# Nanobody variants against a DUF7768 domain-containing protein

Target, a DUF7768 domain-containing protein: MKLVYTAISKKLFYFKMHISKFVLEKDCIPLNPYMLWEYFMLDTIERDKIREANNTLVEKADELWVFGEVSDGVLAEIKLAKERQKPIKYFAVVDSKEIKEISKDEIEFEKELENTSKDEL

Starting nanobody binder, numbered sequentially along its chain: QVQLVESGGGLVQAGGSLRLSCAASGFTSGLYAMAWFRRAPGKEREFVAAIIIVVDATFYTDSVKGRFTISRDHAKNTVSLQMNSLRPEDTAVYYCATVGLVSGSYYWGQGTRVTVSA

Computed backbone of the complex, before any changes:
Amino acid sequence: MKLVYTAISKKLFYFKMHISKFVLEKDCIPLNPYMLWEYFMLDTIERDKIREANNTLVEKADELWVFGEVSDGVLAEIKLAKERQKPIKYFAVVDSKEIKEISKDEIEFEKELENTSKDEL
Amino acid sequence: QVQLVESGGGLVQAGGSLRLSCAASGFTSGLYAMAWFRRAPGKEREFVAAIIIVVDATFYTDSVKGRFTISRDHAKNTVSLQMNSLRPEDTAVYYCATVGLVSGSYYWGQGTRVTVSA
Repeated sequence: MKLVYTAISKKLFYFKMHISKFVLEKDCIPLNPYMLWEYFMLDTIERDKIREANNTLVEKADELWVFGEVSDGVLAEIKLAKERQKPIKYFAVVDSKEIKEISKDEIEFEKELENTSKDEL
Repeated sequence: QVQLVESGGGLVQAGGSLRLSCAASGFTSGLYAMAWFRRAPGKEREFVAAIIIVVDATFYTDSVKGRFTISRDHAKNTVSLQMNSLRPEDTAVYYCATVGLVSGSYYWGQGTRVTVSA
């Protein structure tokens, strides 16, 4: 089974378990940072260490799958995946239930990235 | 029923070594990740080390890097923490923790006490 790093919008935090289930239903193994860090590490570990760990997971993954809006953190993960020539897929949550694959042209950026080109995806 | 049992704690002199073990039972589909945390007297629980089992990636807090090694025993379904060059500031109760691949359920052991004398 392929290993898939799940780059997840903060707005989808409460949907993290459904995202992991979705990846498993596609016969892939999810590497989901919200499942790993919130309960293990978030309150006890420096943010730079968490970023280093996420980058390690991206590098070990076969693919990167993006869910929801792209933040600066998710964009950095996308750029790393592109540098490592890893396949990237984009998904949206529809009606708070369904996860659908979308094109990179349909992806939205968070407000902090308002000047960012979709060519960076 | 998921259970985590820590062992290997005890009293050791500074510079010494201990090996902690965490045996997991009740998982039928395998473990996603396992970690060690510790709580020193009067302090908050802090992260020590983790292994992300599906990718065999290990992570350590800076104060234990180079001294502690987390590893998995595939045959016994256990995760171990080899603690070398122990210091008095390593004195704490050490807890094993794990997370299921999809469930989001987190499991904690009861802890094992490590005391490092000067």

All structures and changes in binding described here were predicted by computation, and none was measured.

## 1. I52→L

The edit I52→L, in the binder's CDR2, was expected to hurt binding relative to the starting design, which served as the first baseline. I52 had rested against target L36, W37 and L57, whereas the mutant could not be placed reliably on the target. Leucine has the same size as isoleucine but branches farther from the backbone, so this hydrophobic patch was probably sensitive to shape. The edit was dropped.

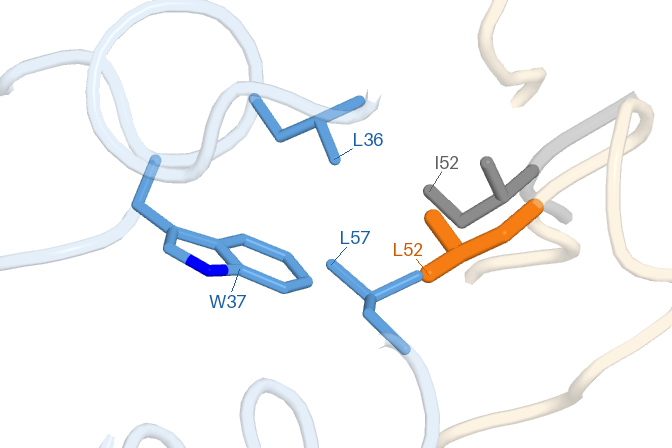
Binder edit I52→L is shown with the old side chain in gray, the new one in orange, and target L36, W37 and L57 in blue. The close-ups each come from a single predicted structure, whose polar contacts are dashed; a bond that most other predictions lack is treated as absent in the text.

## 2. T98→I

With T98→I in CDR3, the modelled interface was about as good as before. T98 had only grazed target F40, and isoleucine found no lasting contact. Elsewhere, binder V54 gained contact with target L3 and binder L101 with target L36, while binder Y32 lost its packing against target P30 and its hydrogen bonds to the backbone of P30 and N32. These changes may have offset one another. The baseline kept T98.

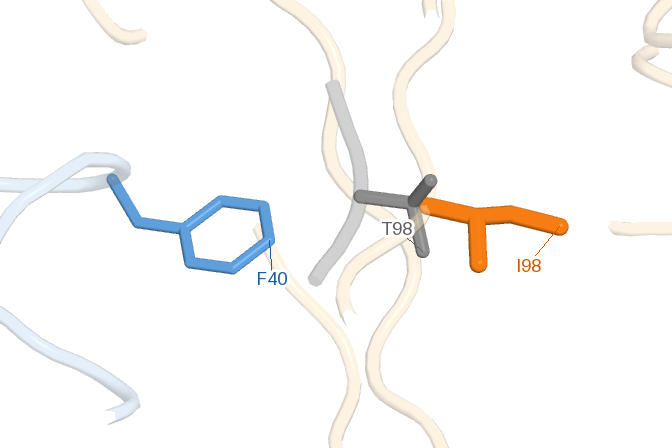
Binder edit T98→I is shown with target F40.

## 3. G104→D and Y106→S

Together, the CDR3 edits G104→D and Y106→S were expected neither to help nor to hurt. Y106 had hydrogen-bonded to the backbone of target M35 and lain against Y39 and F40; the small serine kept only the Y39 contact. G104 had merely brushed target M17 and M35, but aspartate formed a salt bridge with target K16, packed against M17 and Y39, and hydrogen-bonded to Y39. Binder V102 also reached target S20. The new contacts plausibly made up for the missing ring. Neither edit was carried forward.

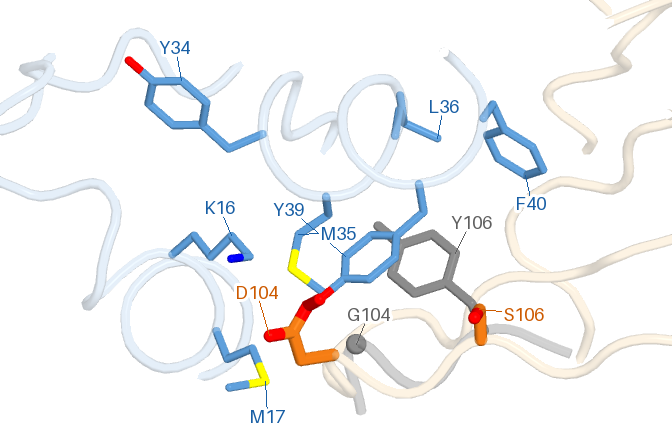
Binder edits G104→D and Y106→S appear with target K16, M17, Y34, M35, L36, Y39 and F40.

## 4. L101→S

The modelled interface deteriorated with L101→S in CDR3. Leucine had made a hydrophobic contact with target L24, and the serine mutant had no dependable bound arrangement. A short, polar side chain offers little nonpolar surface to bury against a leucine, which may explain the loss. L101 stayed.

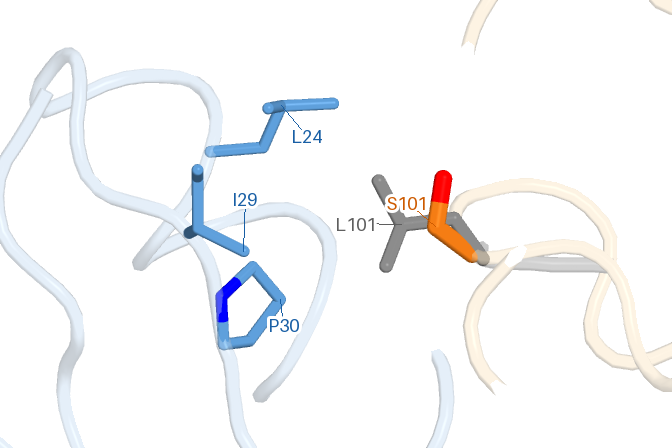
Binder edit L101→S is shown with target L24, I29 and P30.

## 5. Y106→D

Placing an acid in CDR3 through Y106→D was expected to hurt. Tyrosine had supplied a hydrogen bond to the target's M35 backbone and a ring against Y39 and F40, but the mutant's position on the target was uncertain. Aspartate presumably fitted poorly because it removed the ring and set a charge beside aromatic residues, with no second edit to compensate. The baseline was unchanged.

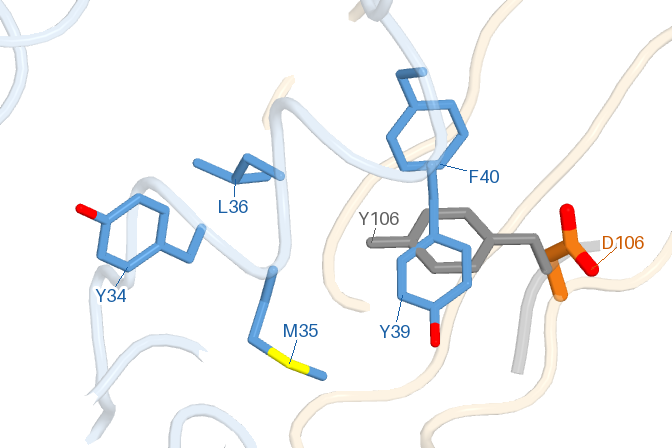
Binder edit Y106→D appears with target Y34, M35, L36, Y39 and F40.

## 6. V102→N

V102→N, also in CDR3, made the modelled interface deteriorate. Valine had sat against target L24, and no trustworthy complex emerged with asparagine. A short amide is costly to remove from water unless it finds hydrogen-bond partners, which a leucine side chain cannot offer, so the mismatch may have been one of polarity. The edit was discarded.

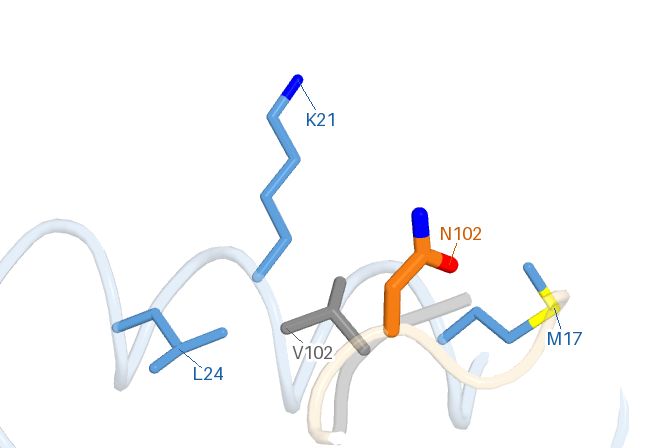
Binder edit V102→N is shown with target M17, K21 and L24.

## 7. G104→E

The CDR3 edit G104→E left the modelled interface roughly level with the baseline. Glycine had skimmed target M17 and M35, and glutamate made fuller contact with M17, while binder Y32 lost its packing against target P30. The salt bridge to target K16 seen with aspartate in mutant 3 did not appear, so the same charge did not guarantee the same partner. G104 was retained.

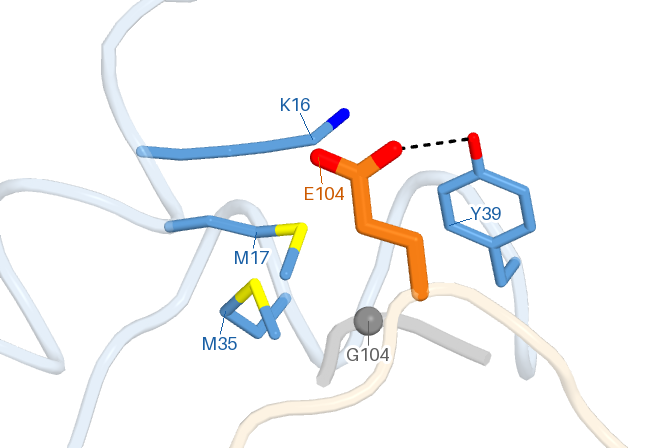
Binder edit G104→E appears with target K16, M17, M35 and Y39.

## 8. G100→L

Enlarging a CDR3 residue with G100→L was expected to make little difference. Glycine had lain just within reach of target M35, and leucine made no persistent contact with the target. An added hydrophobic group generally helps only when it is buried, and this one apparently found no target surface to cover. It was not kept.

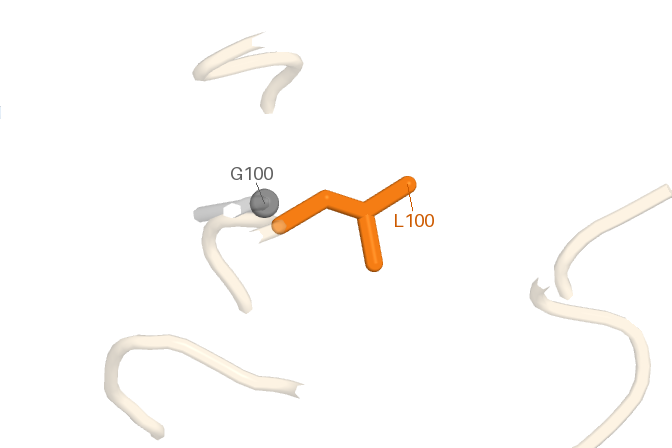
Binder edit G100→L is shown with no target residue near enough to be drawn.

## 9. I52→V and V102→R

When I52→V in CDR2 was combined with V102→R in CDR3, the modelled interface improved. V52 kept the contacts that isoleucine had made with target L36, W37 and L57. R102 only grazed target L24, against which V102 had packed.

Valine preserves isoleucine's branching next to the backbone, which the leucine of mutant 1 lacked, and arginine has a longer nonpolar stem than the asparagine of mutant 6. These features may explain why the edits were tolerated, but the contacts did not account for the gain, and neither edit was tested alone. The double mutant became the baseline.

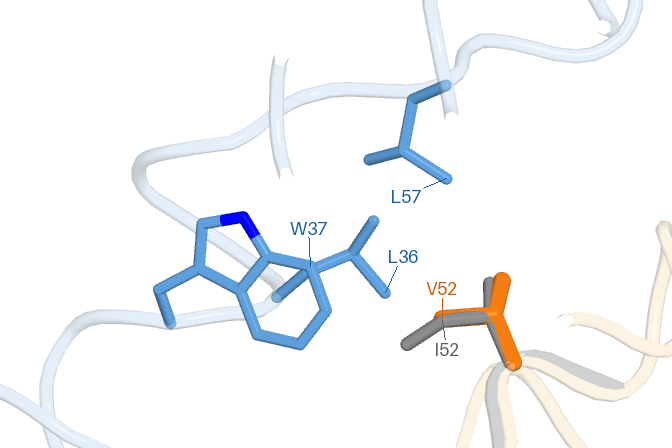
Binder edit I52→V is shown with target L36, W37 and L57.

## 10. Y106→L

On the new baseline, Y106→L in CDR3 was expected to hurt. Here tyrosine had hydrogen-bonded to the backbone of target M35 and L36 while lying against Y39 and F40. The leucine mutant gave no reliable binding geometry. Leucine has neither a flat ring nor a side-chain hydrogen-bond donor, which suggested that hydrophobicity alone was insufficient at this position. The edit was set aside.

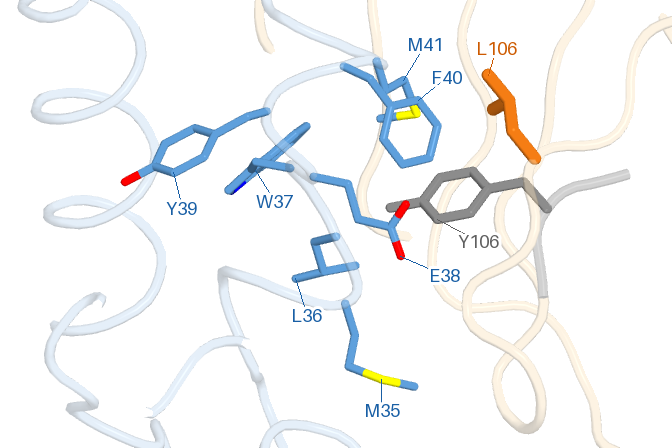
Binder edit Y106→L appears with target M35, L36, W37, E38, Y39, F40 and M41.

## 11. Y106→W

At the same CDR3 position, Y106→W was expected to help. Tryptophan kept the hydrogen bond to the target's M35 backbone and the contact with Y39. It packed against target L36 in place of hydrogen-bonding to it, and gave up F40. Binder F47 and A50 took up contact with target F40, with F47 leaving target M41, and binder W108 met target Y39.

Like tyrosine, tryptophan combines an aromatic face with a hydrogen-bond donor, and its larger ring may have encouraged better packing among its neighbours. This mutant became the baseline.

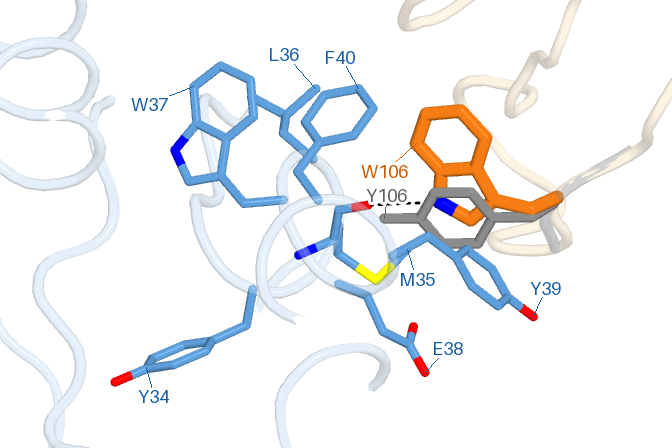
Binder edit Y106→W is shown with target Y34, M35, L36, W37, E38, Y39 and F40.

## 12. G30→D

The modelled interface improved with G30→D in CDR1. Neither glycine nor aspartate held a steady contact with the target, and the only contact gained was between binder L101 and target P30. Direct interactions therefore did not explain the result, although replacing a flexible glycine might have influenced how the loops sat. D30 joined V52, R102 and W106 in the baseline.

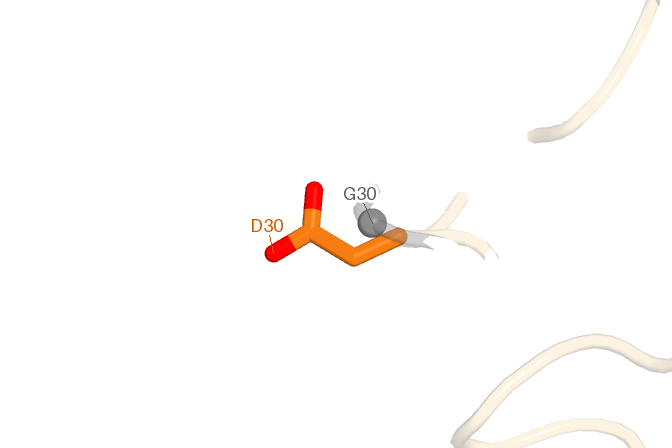
Binder edit G30→D is shown with no target residue close enough to be drawn.

## 13. S103→T and W106→Y

Pairing S103→T with the reversion W106→Y, both in CDR3, was expected to leave binding much the same. Threonine, like serine, only brushed target M17. Tyrosine kept tryptophan's hydrogen bond to the target's M35 backbone and its contact with Y39, and regained F40. The neighbouring contacts gained in mutant 11 disappeared, while binder F47 returned to target M41 and binder V99 met target F40.

Both aromatic residues thus seemed workable, though the effect of the reversion could not be separated from that of S103→T. The baseline kept S103 and W106.

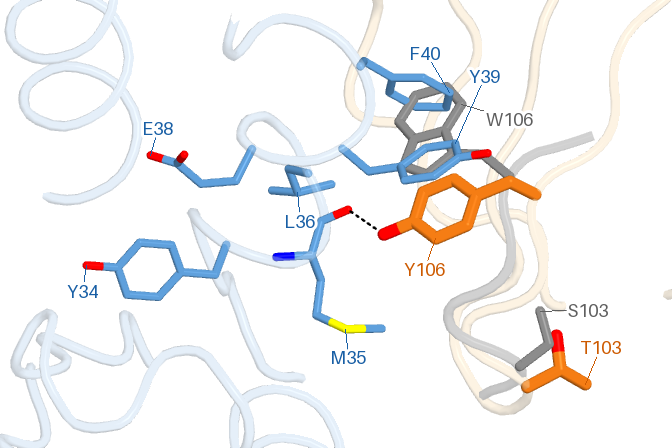
Binder edits S103→T and W106→Y appear with target Y34, M35, L36, E38, Y39 and F40.

## 14. V55→R

With V55→R in CDR2, the modelled interface deteriorated sharply. Valine had nestled against target L3, L31 and K60, and the mutant could not be positioned with confidence. Arginine was probably too long for this site, and it would also have brought a positive charge near the target's lysine. V55 was retained.

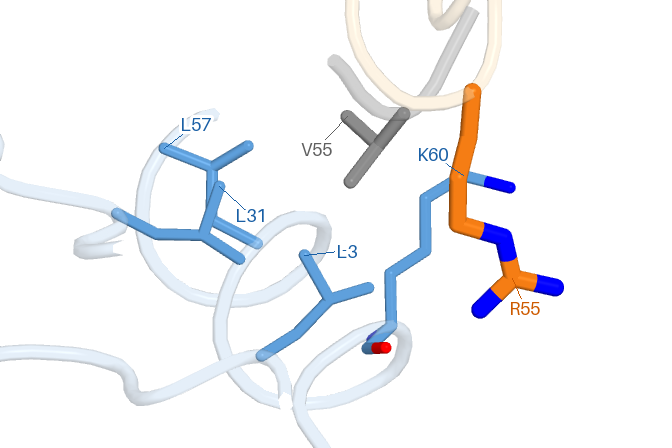
Binder edit V55→R is shown with target L3, L31, L57 and K60, with the mutant laid onto the baseline's pose.

## 15. Y32→D and V55→I

The combination of Y32→D in CDR1 and V55→I in CDR2 was expected to hurt greatly. Binder Y32 had hydrogen-bonded to the backbone of target P30 and N32 and packed against P30, M35 and L36, while V55 had contacted target L3, L31 and K60. No convincing complex was obtained for the mutant. Loss of the ring, crowding by isoleucine's extra carbon, or both could have been responsible. Neither edit was kept.

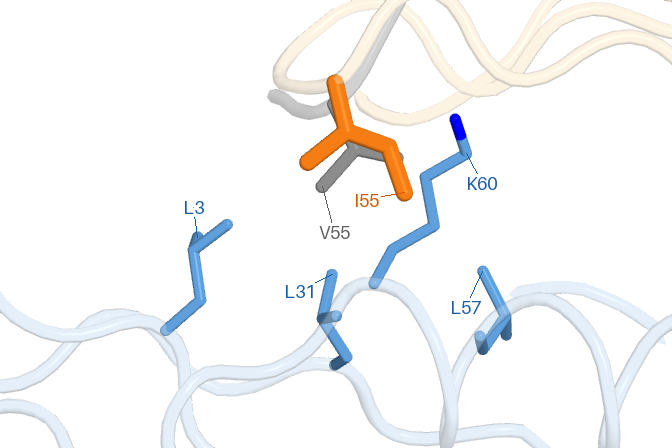
Binder edit V55→I is shown with target L3, L31, L57 and K60.

## 16. Y32→E

The single CDR1 edit Y32→E caused a large deterioration in the modelled interface. Tyrosine had linked the target's backbone at P30 and N32 with the nonpolar M35 and L36, whereas the glutamate mutant had no well-defined placement. A carboxylate can replace neither the ring nor the hydroxyl donor, which probably explains the loss. An acid here might likewise have been enough to spoil mutant 15, leaving the effect of V55→I unknown. Y32 stayed.

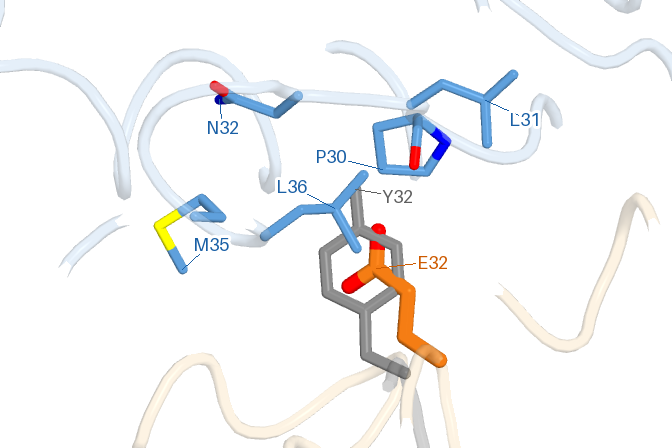
Binder edit Y32→E appears with target P30, L31, N32, M35 and L36.

## 17. V55→F and V99→Y

Introducing aromatic rings through V55→F in CDR2 and V99→Y in CDR3 was expected to hurt severely. V55 had fitted against target L3, L31 and K60, and V99 had lightly touched target M35. How the mutant would sit on the target remained unresolved. Either ring might have crowded the interface, and this pair alone could not show which. Both edits were dropped.

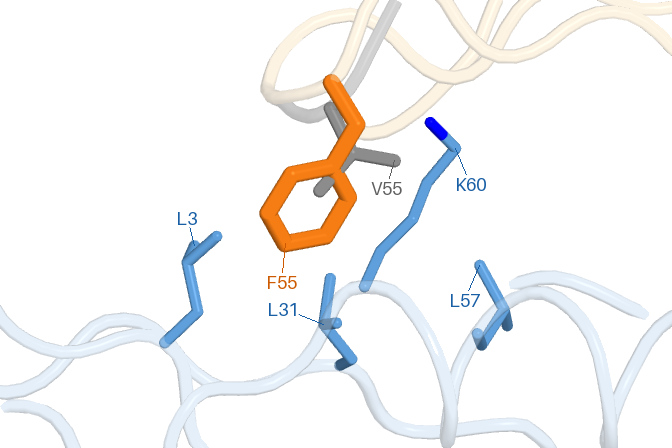
Binder edit V55→F is shown with target L3, L31, L57 and K60, with the mutant superimposed on the baseline's pose.

## 18. V99→Y

With V99→Y alone in CDR3, the modelled interface deteriorated greatly. Tyrosine packed against target M35, which valine had hardly reached, and the backbone of binder V55 gained a hydrogen bond to target K60. However, binder Y32 lost its contact with target M35 and its hydrogen bond to the N32 backbone, and binder V52 lost target L36.

The new ring appeared to win its contact by displacing more valuable ones. It could also have accounted for the loss in mutant 17, so V55→F could not be judged separately. The baseline kept V99.

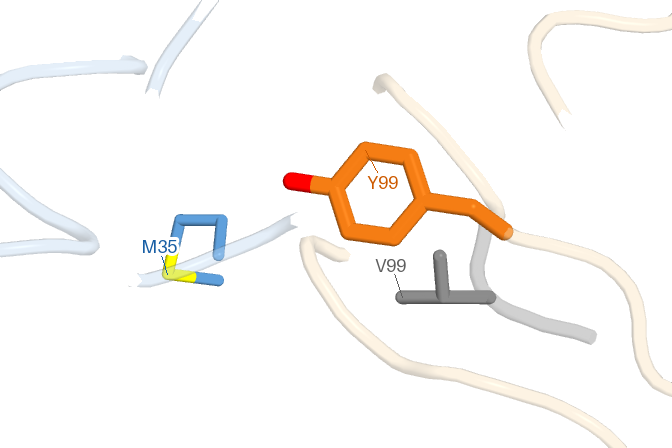
Binder edit V99→Y is shown with target M35.

## The final design and what the target wants

The best design was mutant 12, which carried G30→D, I52→V, V102→R and Y106→W. Its modelled interface was far better than that of the starting design and was predicted with moderate confidence.

Final nanobody: QVQLVESGGGLVQAGGSLRLSCAASGFTSDLYAMAWFRRAPGKEREFVAAIVIVVDATFYTDSVKGRFTISRDHAKNTVSLQMNSLRPEDTAVYYCATVGLRSGSWYWGQGTRVTVSA

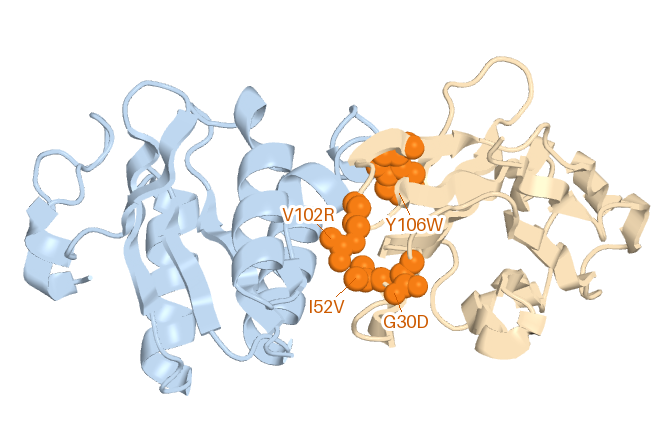
The whole final complex is shown with the target in pale blue, the binder in pale orange, and the side chains that differ from the start as orange spheres.

The predictions favored aromatic side chains able to donate a hydrogen bond at binder positions 32 and 106. Y32 engaged the target's backbone at P30 and N32 while covering P30, M35 and L36. W106 bonded to the backbone of target M35 and lay against Y39, and it outperformed tyrosine when that was the only edit.

In CDR2, they favored compact, branched hydrophobic residues: V52 against target L36, W37 and L57, and V55 against target L3, L31 and K60. In CDR3, leucine was preferred to serine at 101, where it finally contacted target P30. R102 lay against target L24, but was favored only as part of a pair with V52. D30 in CDR1 was expected to help without a steady contact of its own.

Unedited binder residues completed the modelled interface, although their preferences went untested. Among them, A35, F37, F47 and A50 surrounded target F40, binder F59 met target W37, A53 and T56, and binder D62 formed a salt bridge with target K49.

On the binder, the predictions argued against an acid at 32, leucine at 52, arginine at 55, tyrosine at 99, serine at 101, asparagine at 102, and aspartate or leucine at 106. The larger side chains tried at 98, 100 and 104 brought no net gain. Overall, they favored preserving close hydrophobic fit and hydrogen bonds to the target's backbone over adding contacts at their expense.